Researcher: The target is a type III secretion protein from Pseudomonas.

Target sequence: MNDIDAWVQWWALPWRYAHPHWQILDASPALLRNQHAGASKSLGIAPCLPCAPTTSLMQLALAQPAHYDALLQRVERICRTTPSAARDDTQRLWCQRLARALHPQDWLEPADDPLQLLRAWLEPPVWQRLRLRFAPARIETLEQKPVPAISSAKLRTLWQTVLWHTRAGDEGHNHADTPHD

Starting minibinder sequence: MDPANELYADYLDILFGGGDLDSDDNAEITSRQRIYLKLKLLRVLADDNDEPKLKKELEEFIKENKKATTIEERRKLRKEIKETVLKFEKGEI

The predicted pose of the binder on its target:
């Protein structure tokens, strides 16, 4: 299955990729298959045409569950890094540069879940589907707070840069650190 | 009403009922990508609901969409797609 087919598969049937604690009709896959509209409504998913995804968006939507934790920890560190606590780590120079460029120190309150920044960046149809990857109790708590009011351009820069470096550099490759679409 | 048929009706209203294909006539490449994504979405839904006849029709429309280069060809294809899905919704295929 190519990447576009995988994207459309996820877009149409996001509950197949859901965290196990979501209350989806577990009795039978055939039952869920015949009740697509009901499943969408119960999960708060509006019918919508899939957008043509960027590479970053496909990477995010189709990532393994463990990857989200690492991604969110990195974003949280970028937003909460104090300059005096920085360690000299060449693999993290891009994080320091990004924090200086964006000045994100007030984007997250101390108790905020860094997942709020992903919710703030994503268009609602994408978020409605992607949030299923996380525990429903976590999402319930998250959505009780308003979406953070952060510049969409700064959020795009944050996420495109982080997703690019996670794909290109986190595995110890000698790849260039140039952001890519 | 069969829940599968309600699903296709909801997507038909979003995909075709608003005239989105016609509004994209001046952006030929973008319009082809949108039709391509719509057809792939419908194919996934047909497969998920065990509708092999509709799935086959949609696979042929995906191939035809790659070949449709003029506005007239794309409008004809859009009408054929809409007619096929409406026939399926009514149980005629």
């Amino acid at each position: 299955m190519n990447d576009i087919d995988a994207w459309v598969q996820w877009w149409a049937l996001p509950w197949r990729y859901a965290h196990p604690h979501w209350q989806i009709l577990d009795a039978s896959p055939a039952l869920l298959r015949n009740q697509h509209a009901g499943a969408s409504k119960s999960l708060g998913i509006a019918p919508c045409l899939p957008c043509a995804p960027t590479t970053s968006l496909m990477q995010l939507a189709l990532a393994q569950p463990a990857h989200y934790d690492a991604l969110l920890q990195r974003v949280e560190r970028i937003c909460r890094t104090t300059p005096s606590a920085a360690r000299d780590d060449t693999q993290r120079l891009w994080c320091q540069r990004l924090a200086r460029a964006l000045h994100p120190q007030d984007w997250l309150e101390p108790a905020d879940d860094p997942l709020q920044l992903l919710r703030a960046w994503l268009e609602p149809p994408v978020w409605q589907r992607l949030r299923l990857r996380f525990a429903p109790a976590r999402i319930e708590t998250l959505e009780q707070k308003p979406v953070p009011a952060i510049s969409s351009a700064k959020l795009r820069t944050l996420w495109q840069t982080v997703l690019w470096h996670t794909r290109a550099g986190d595995e110890g490759h000698n790849h260039a650190d140039t952001p890519h679409d | 009403m069969d829940p599968a048929n309600e699903l296709y009706a909801d997507y038909l209203d979003i995909l075709f009922g608003g005239g989105d294909l016609d509004s994209d006539d001046n952006a030929e490449i973008t319009s082809r990508q949108r039709i391509y994504l719509k057809l792939k979405l419908l194919r996934v839904l047909a497969d998920d609901n065990d509708e092999p006849k509709l799935k086959k029709e949609l696979e042929e429309f995906i191939k035809e969409n790659k070949k449709a280069t003029t506005i007239e060809e794309r409008r004809k294809l859009r009408k054929e797609i809409k007619e096929t899905v409406l026939k399926f919704e009514k149980g005629e295929i």

All structures and binding changes discussed here are computed predictions, not experimental observations.

What happens with I14L+K40W in the binder?

Modeller: This variant ranks worse, so the starting design remains the baseline. Binder K40, in helix 3, lies against target I4 and V8 and forms a salt bridge with target D5. Tryptophan touches D5 and V8 but cannot pair charges. In helix 1, binder L14 adds target C48 and L49 to the existing P47 contact. The lost bridge may outweigh that gain, though the two mutations are not separated.

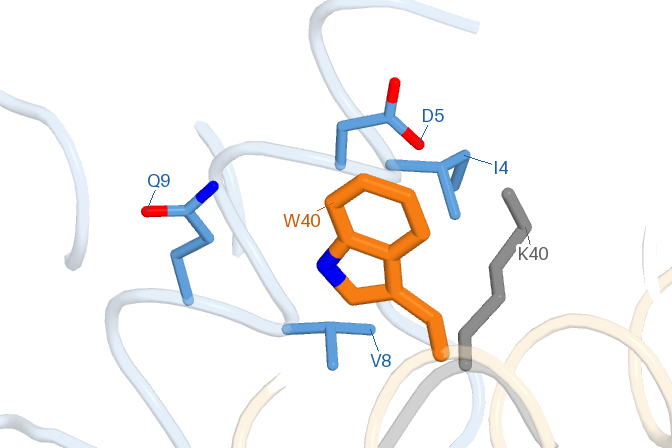
Binder K40W near target I4, D5, V8 and Q9, with the old side chain gray, the new one orange and target residues blue. These views use one predicted model apiece and draw its polar contacts as dashes; the text counts only contacts that most of the models share.

Researcher: What about Y8D+T30E, both in loops?

Modeller: The modelled interface improves, and this becomes the baseline. Binder Y8 has no stable partner, whereas D8 rests against target A37. Position 30 makes no lasting contact either way, and binder L7 loses target H36. The small aspartate may fit this surface more easily than a ring, but neither mutation can take sole credit.

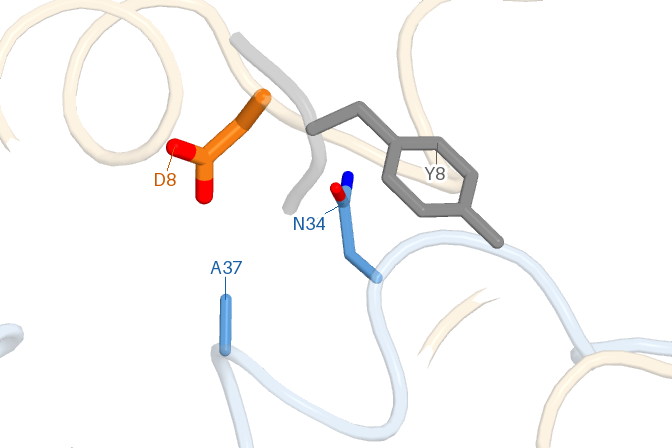
Y8D near target N34 and A37, with the old binder laid onto the new pose.

Researcher: And L37F, in helix 3?

Modeller: Computed binding is about the same, so the baseline keeps leucine. Binder L37 touches target A52, while phenylalanine also reaches target V8 and P50 as the binder shifts. A larger hydrophobic group seems tolerated, without evident benefit.

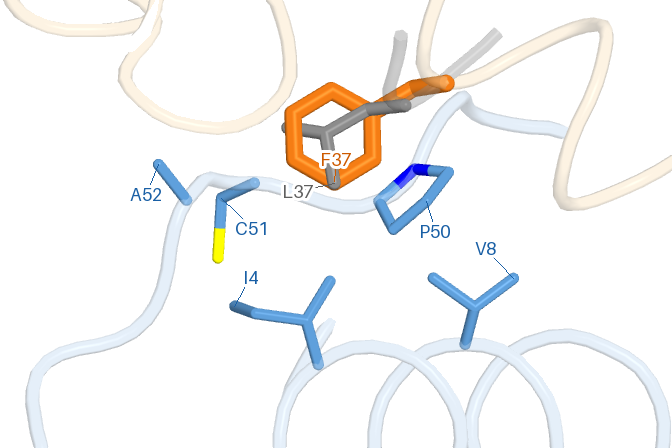
L37F beside target V8, P50 and A52.

Researcher: How does N5D+V44W fare?

Modeller: It ranks far worse and is dropped. Binder V44, in helix 3, nestles among target V8, Q9, A12 and L13, while the binder's loop residue N5 only grazes target R33 and N34. The variant cannot be placed reliably on the target, so its contacts are unknown. Tryptophan is plausibly too bulky for the valine's site, although N5D may contribute.

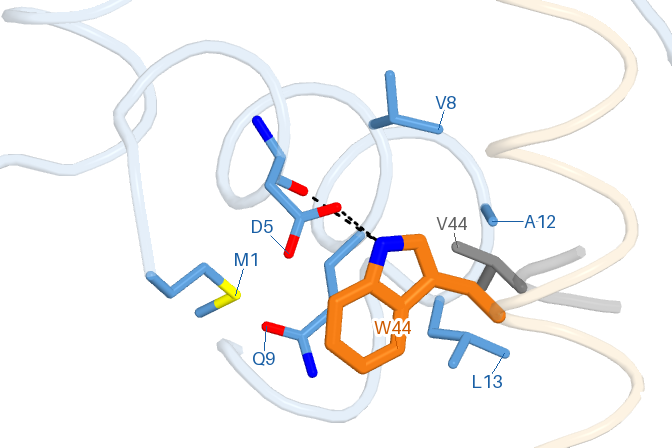
V44W with target V8, Q9, A12 and L13.

Researcher: What does Y36N do?

Modeller: It is expected to help, and it joins the baseline. Binder Y36, in helix 3, just brushes target I4, and asparagine has no persistent contact. The aromatic ring appears dispensable, but the contacts do not explain the gain.

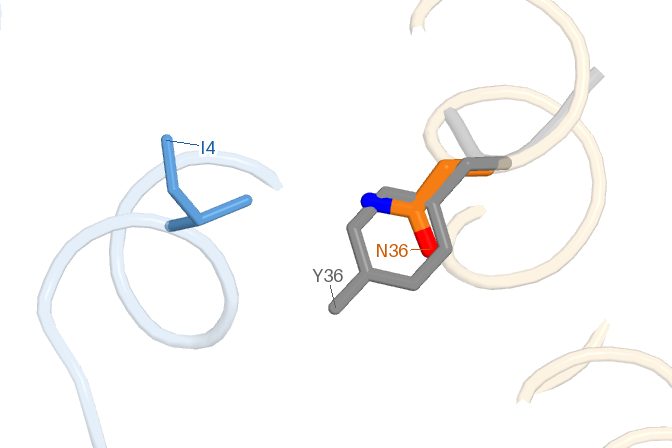
Y36N near target I4.

Researcher: What comes of V44I+L45Q, neighbours in helix 3?

Modeller: The modelled interface deteriorates sharply, and the baseline stands. Binder I44 keeps target Q9, A12 and L13 and adds V8. Binder Q45 still meets target H36 and hydrogen-bonds to the backbone of target A12. However, the binder moves: its F88 gains target R33, but its Y11 loses target H36, its L37 loses target A52, and its R43 loses a salt bridge to target D5. Extra bulk at 44 or polarity at 45 may unseat the helix.

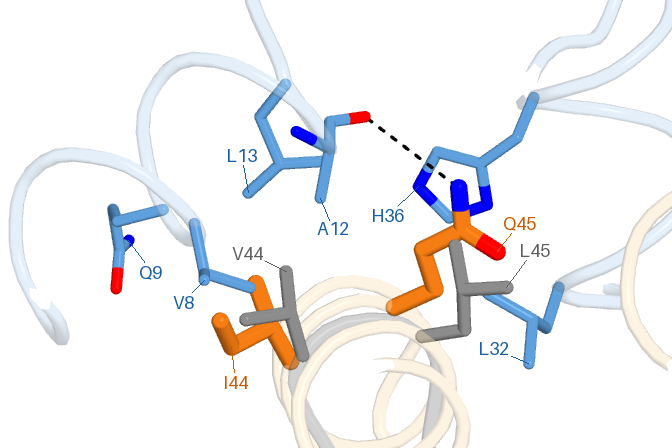
V44I+L45Q among target V8, Q9, A12, L13 and H36.

Researcher: And Q33M+K40R, in the same helix?

Modeller: The ranking is essentially unchanged, and neither is kept. Binder R40 preserves lysine's contacts with target I4 and V8 and its bridge to D5, as suits another long, positive side chain. Binder M33 touches target A52 more lightly than glutamine does, while binder D8 gains target H36.

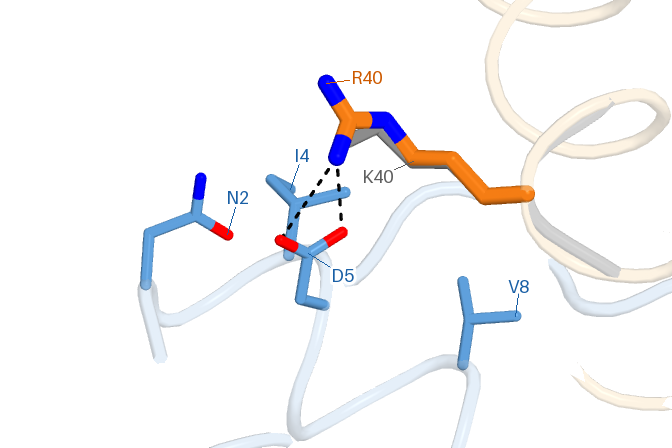
K40R beside target N2, I4, D5 and V8.

Researcher: How about A4S+L15A?

Modeller: Computed binding goes up, making this the baseline. The binder's loop residue A4 skims target R33, and serine has no regular partner. In helix 1, shortening binder L15 leaves only a faint contact with target L49. Meanwhile binder D8 settles against target H36. Since both mutated positions lose contact, the benefit may be indirect, and its source is uncertain.

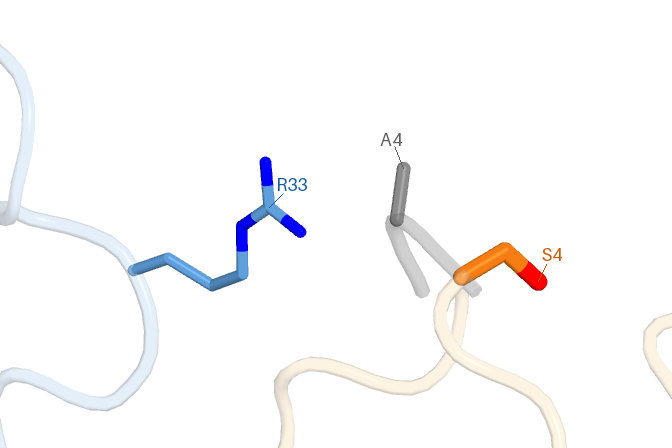
A4S near target R33.

Researcher: What is the effect of Y11E, in helix 1?

Modeller: The modelled interaction gets much weaker, so tyrosine stays. Binder Y11 lies against target H36, P47 and C48, and hydrogen-bonds to target R129 and the C48 backbone. Glutamate holds none of these, the binder shifts, and its I14 loses target P47 and C48. This patch seems to suit a broad ring with a polar tip, which a flexible carboxylate cannot mimic.

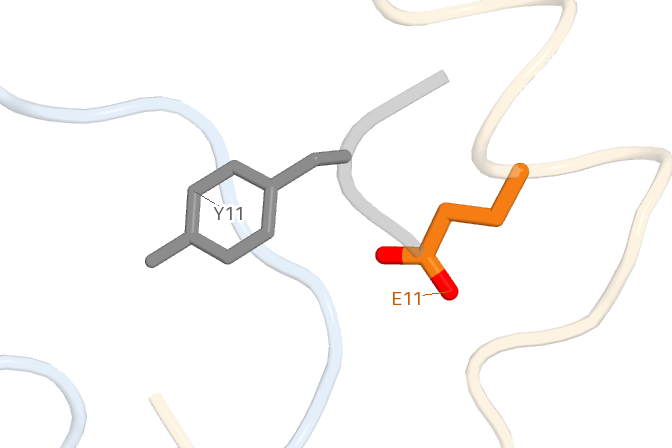
Y11E with the old binder laid onto the new pose and no target residue close enough to draw.

Researcher: And the loop mutation L7R?

Modeller: It is expected to hurt and is not adopted. Binder L7 grazes target N34, while arginine grazes target R33. As the binder repositions, its K40 gains target I4, but its D8 loses both packing and a hydrogen bond with target H36, and its D10 loses target P47. A positive charge near target R33 may disturb the loop.

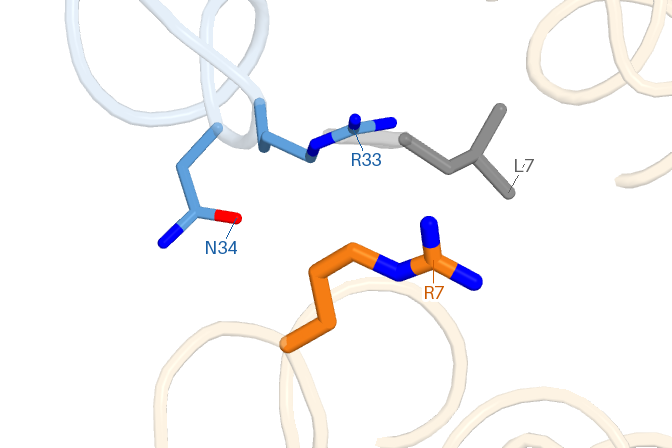
L7R near target R33 and N34, with the old binder superposed on the new pose.

Researcher: What does N5D+Y11E give?

Modeller: Computed binding goes down, leaving the baseline in place. Binder E11 again lacks all of tyrosine's contacts, and position 5 gives up a light touch on target N34. In the altered pose, binder L37 gains target P50, but binder D8 leaves target H36 and A37. The contacts do not show why the penalty is smaller than for Y11E alone.

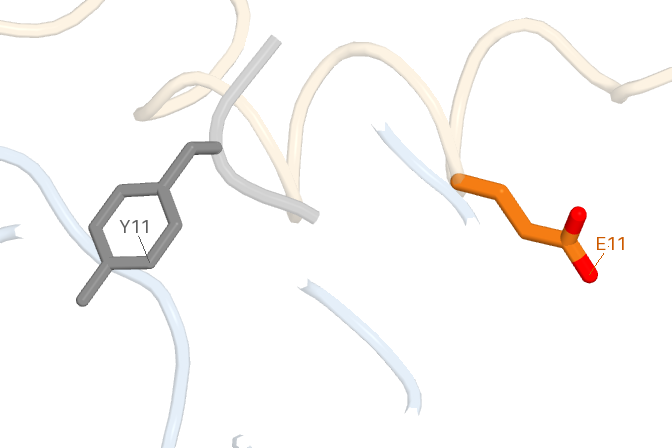
Y11E with the old binder overlaid on the new pose and no target residue within drawing range.

Researcher: What about D8H+L37A?

Modeller: That pair ranks far worse and is discarded. Binder D8 hydrogen-bonds to target H36 and touches target A37, while binder L37 meets target A52. Neither replacement maintains a contact. The binder moves, its L7 gaining target R33, while its D10 and Y11 lose target P47 and Y11 also loses target H36. Both original side chains may help position the binder, but their shares cannot be separated.

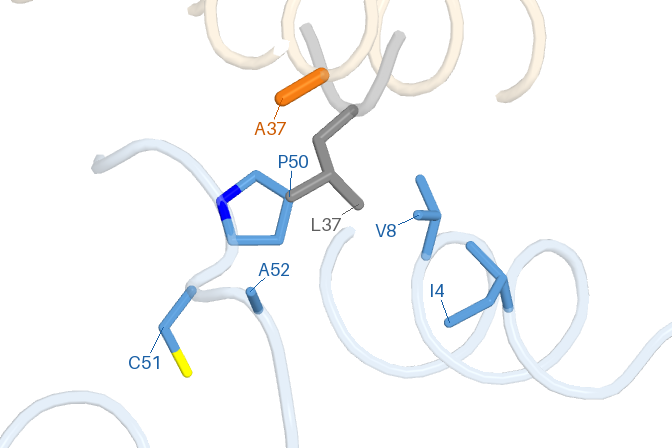
L37A with target V8, P50, C51 and A52.

Researcher: How does N5D+Q33E compare?

Modeller: The modelled interaction gets weaker, so neither carries forward. Binder Q33 rests against target D181, whereas glutamate only brushes target A52, perhaps because like charges repel. Binder position 5 still skims target N34, yet binder D8 loses target H36 and A37. An added negative charge in that loop could also be responsible.

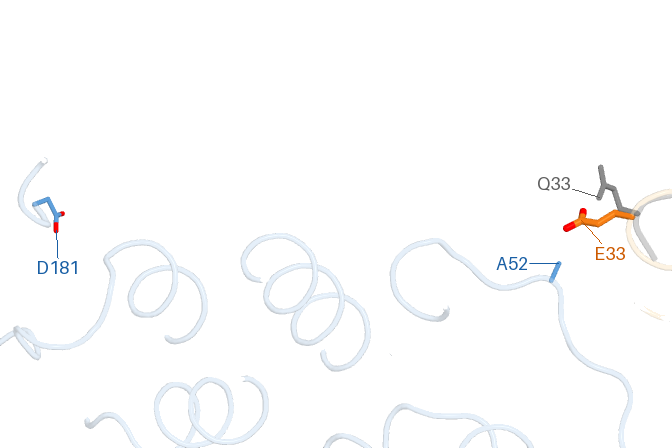
Q33E with target A52 and D181.

Researcher: And E6K, in that loop?

Modeller: Computed binding holds roughly level, and the baseline retains glutamate. Binder E6 forms a salt bridge with target R33, and lysine finds no lasting partner. The bridge apparently contributes little, as is common for charge pairs exposed to water.

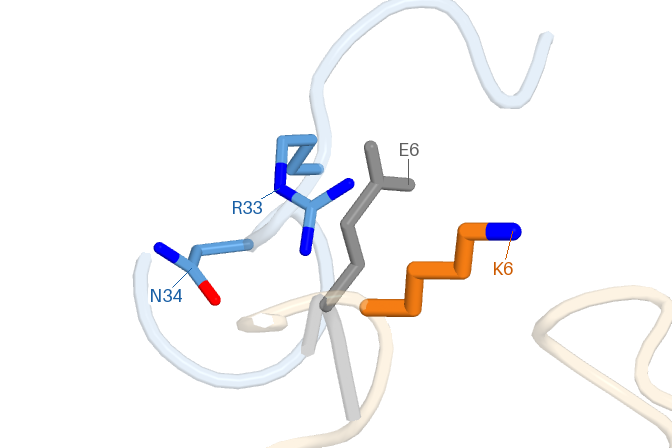
E6K near target R33 and N34.

Researcher: What happens with Y11E+Q33E?

Modeller: The modelled interface deteriorates, and the baseline is unchanged. Binder position 11 loses its whole network, and position 33 trades target D181 for A52. The shifted binder picks up contacts with target I4, V8 and the L31 backbone, but its D8 leaves target H36 and A37. Losing tyrosine is a likely cause, given the result for Y11E alone.

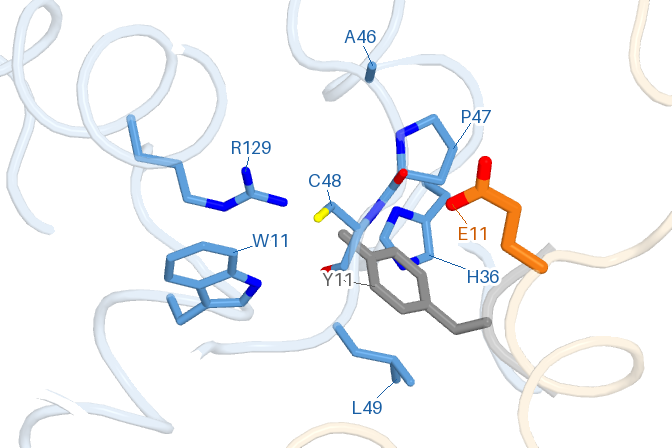
Y11E with target H36, P47, C48 and R129.

Researcher: What about Y11F+R34L?

Modeller: It ranks worse and is set aside. Binder F11 keeps the ring but lacks the hydroxyl, and sustains none of tyrosine's contacts. In helix 3, binder L34 still meets target L49 but loses arginine's hydrogen bond to the target P50 backbone. Binder I14 also loses target C48. Hydrogen bonding along this target loop probably matters, though either mutation could account for the decline.

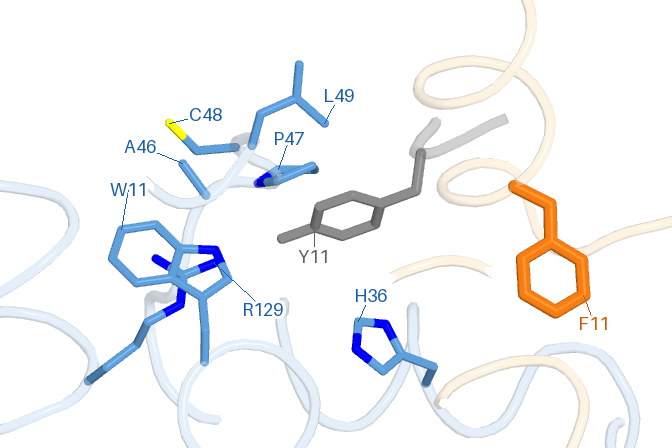
Y11F with target H36, P47, C48 and R129.

Researcher: Which design is best overall?

Modeller: The baseline carrying A4S+Y8D+L15A+T30E+Y36N. It ranks far better than the start, and its interface is predicted with confidence.

Final sequence: MDPSNELDADYLDIAFGGGDLDSDDNAEIESRQRINLKLKLLRVLADDNDEPKLKKELEEFIKENKKATTIEERRKLRKEIKETVLKFEKGEI

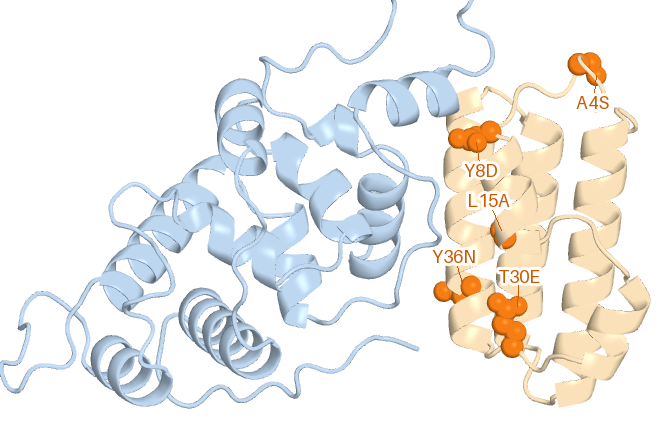
The whole final complex, with the target pale blue, the binder pale orange and side chains that differ from the start as orange spheres.

Researcher: What does this target want from a binder?

Modeller: The predictions most clearly favor tyrosine at binder position 11, with its ring against target H36, P47 and C48 and hydrogen bonds to the C48 backbone and R129. Nearby, they favor a small hydrogen-bonding residue, binder D8, beside target H36, with binder I14 and R34 along the target's P47 to P50 loop, though that evidence comes from paired mutations.

In helix 3, the favored design presents hydrophobic side chains: leucine or phenylalanine at 37, leucines at 41 and 45, and compact valine at 44. Complementary charges flank them, with lysine or arginine at 40 and binder R43 facing target D5, and binder D48 facing target R16. Positions 41, 43 and 48 are supported by modelled contacts alone.

The predictions disfavor glutamate at binder position 11 and arginine at 7. Less certainly, they argue against enlarging 44, making 45 polar, trimming 37 or removing the charge at 40. They favor preserving this central arrangement over adding contacts that displace it.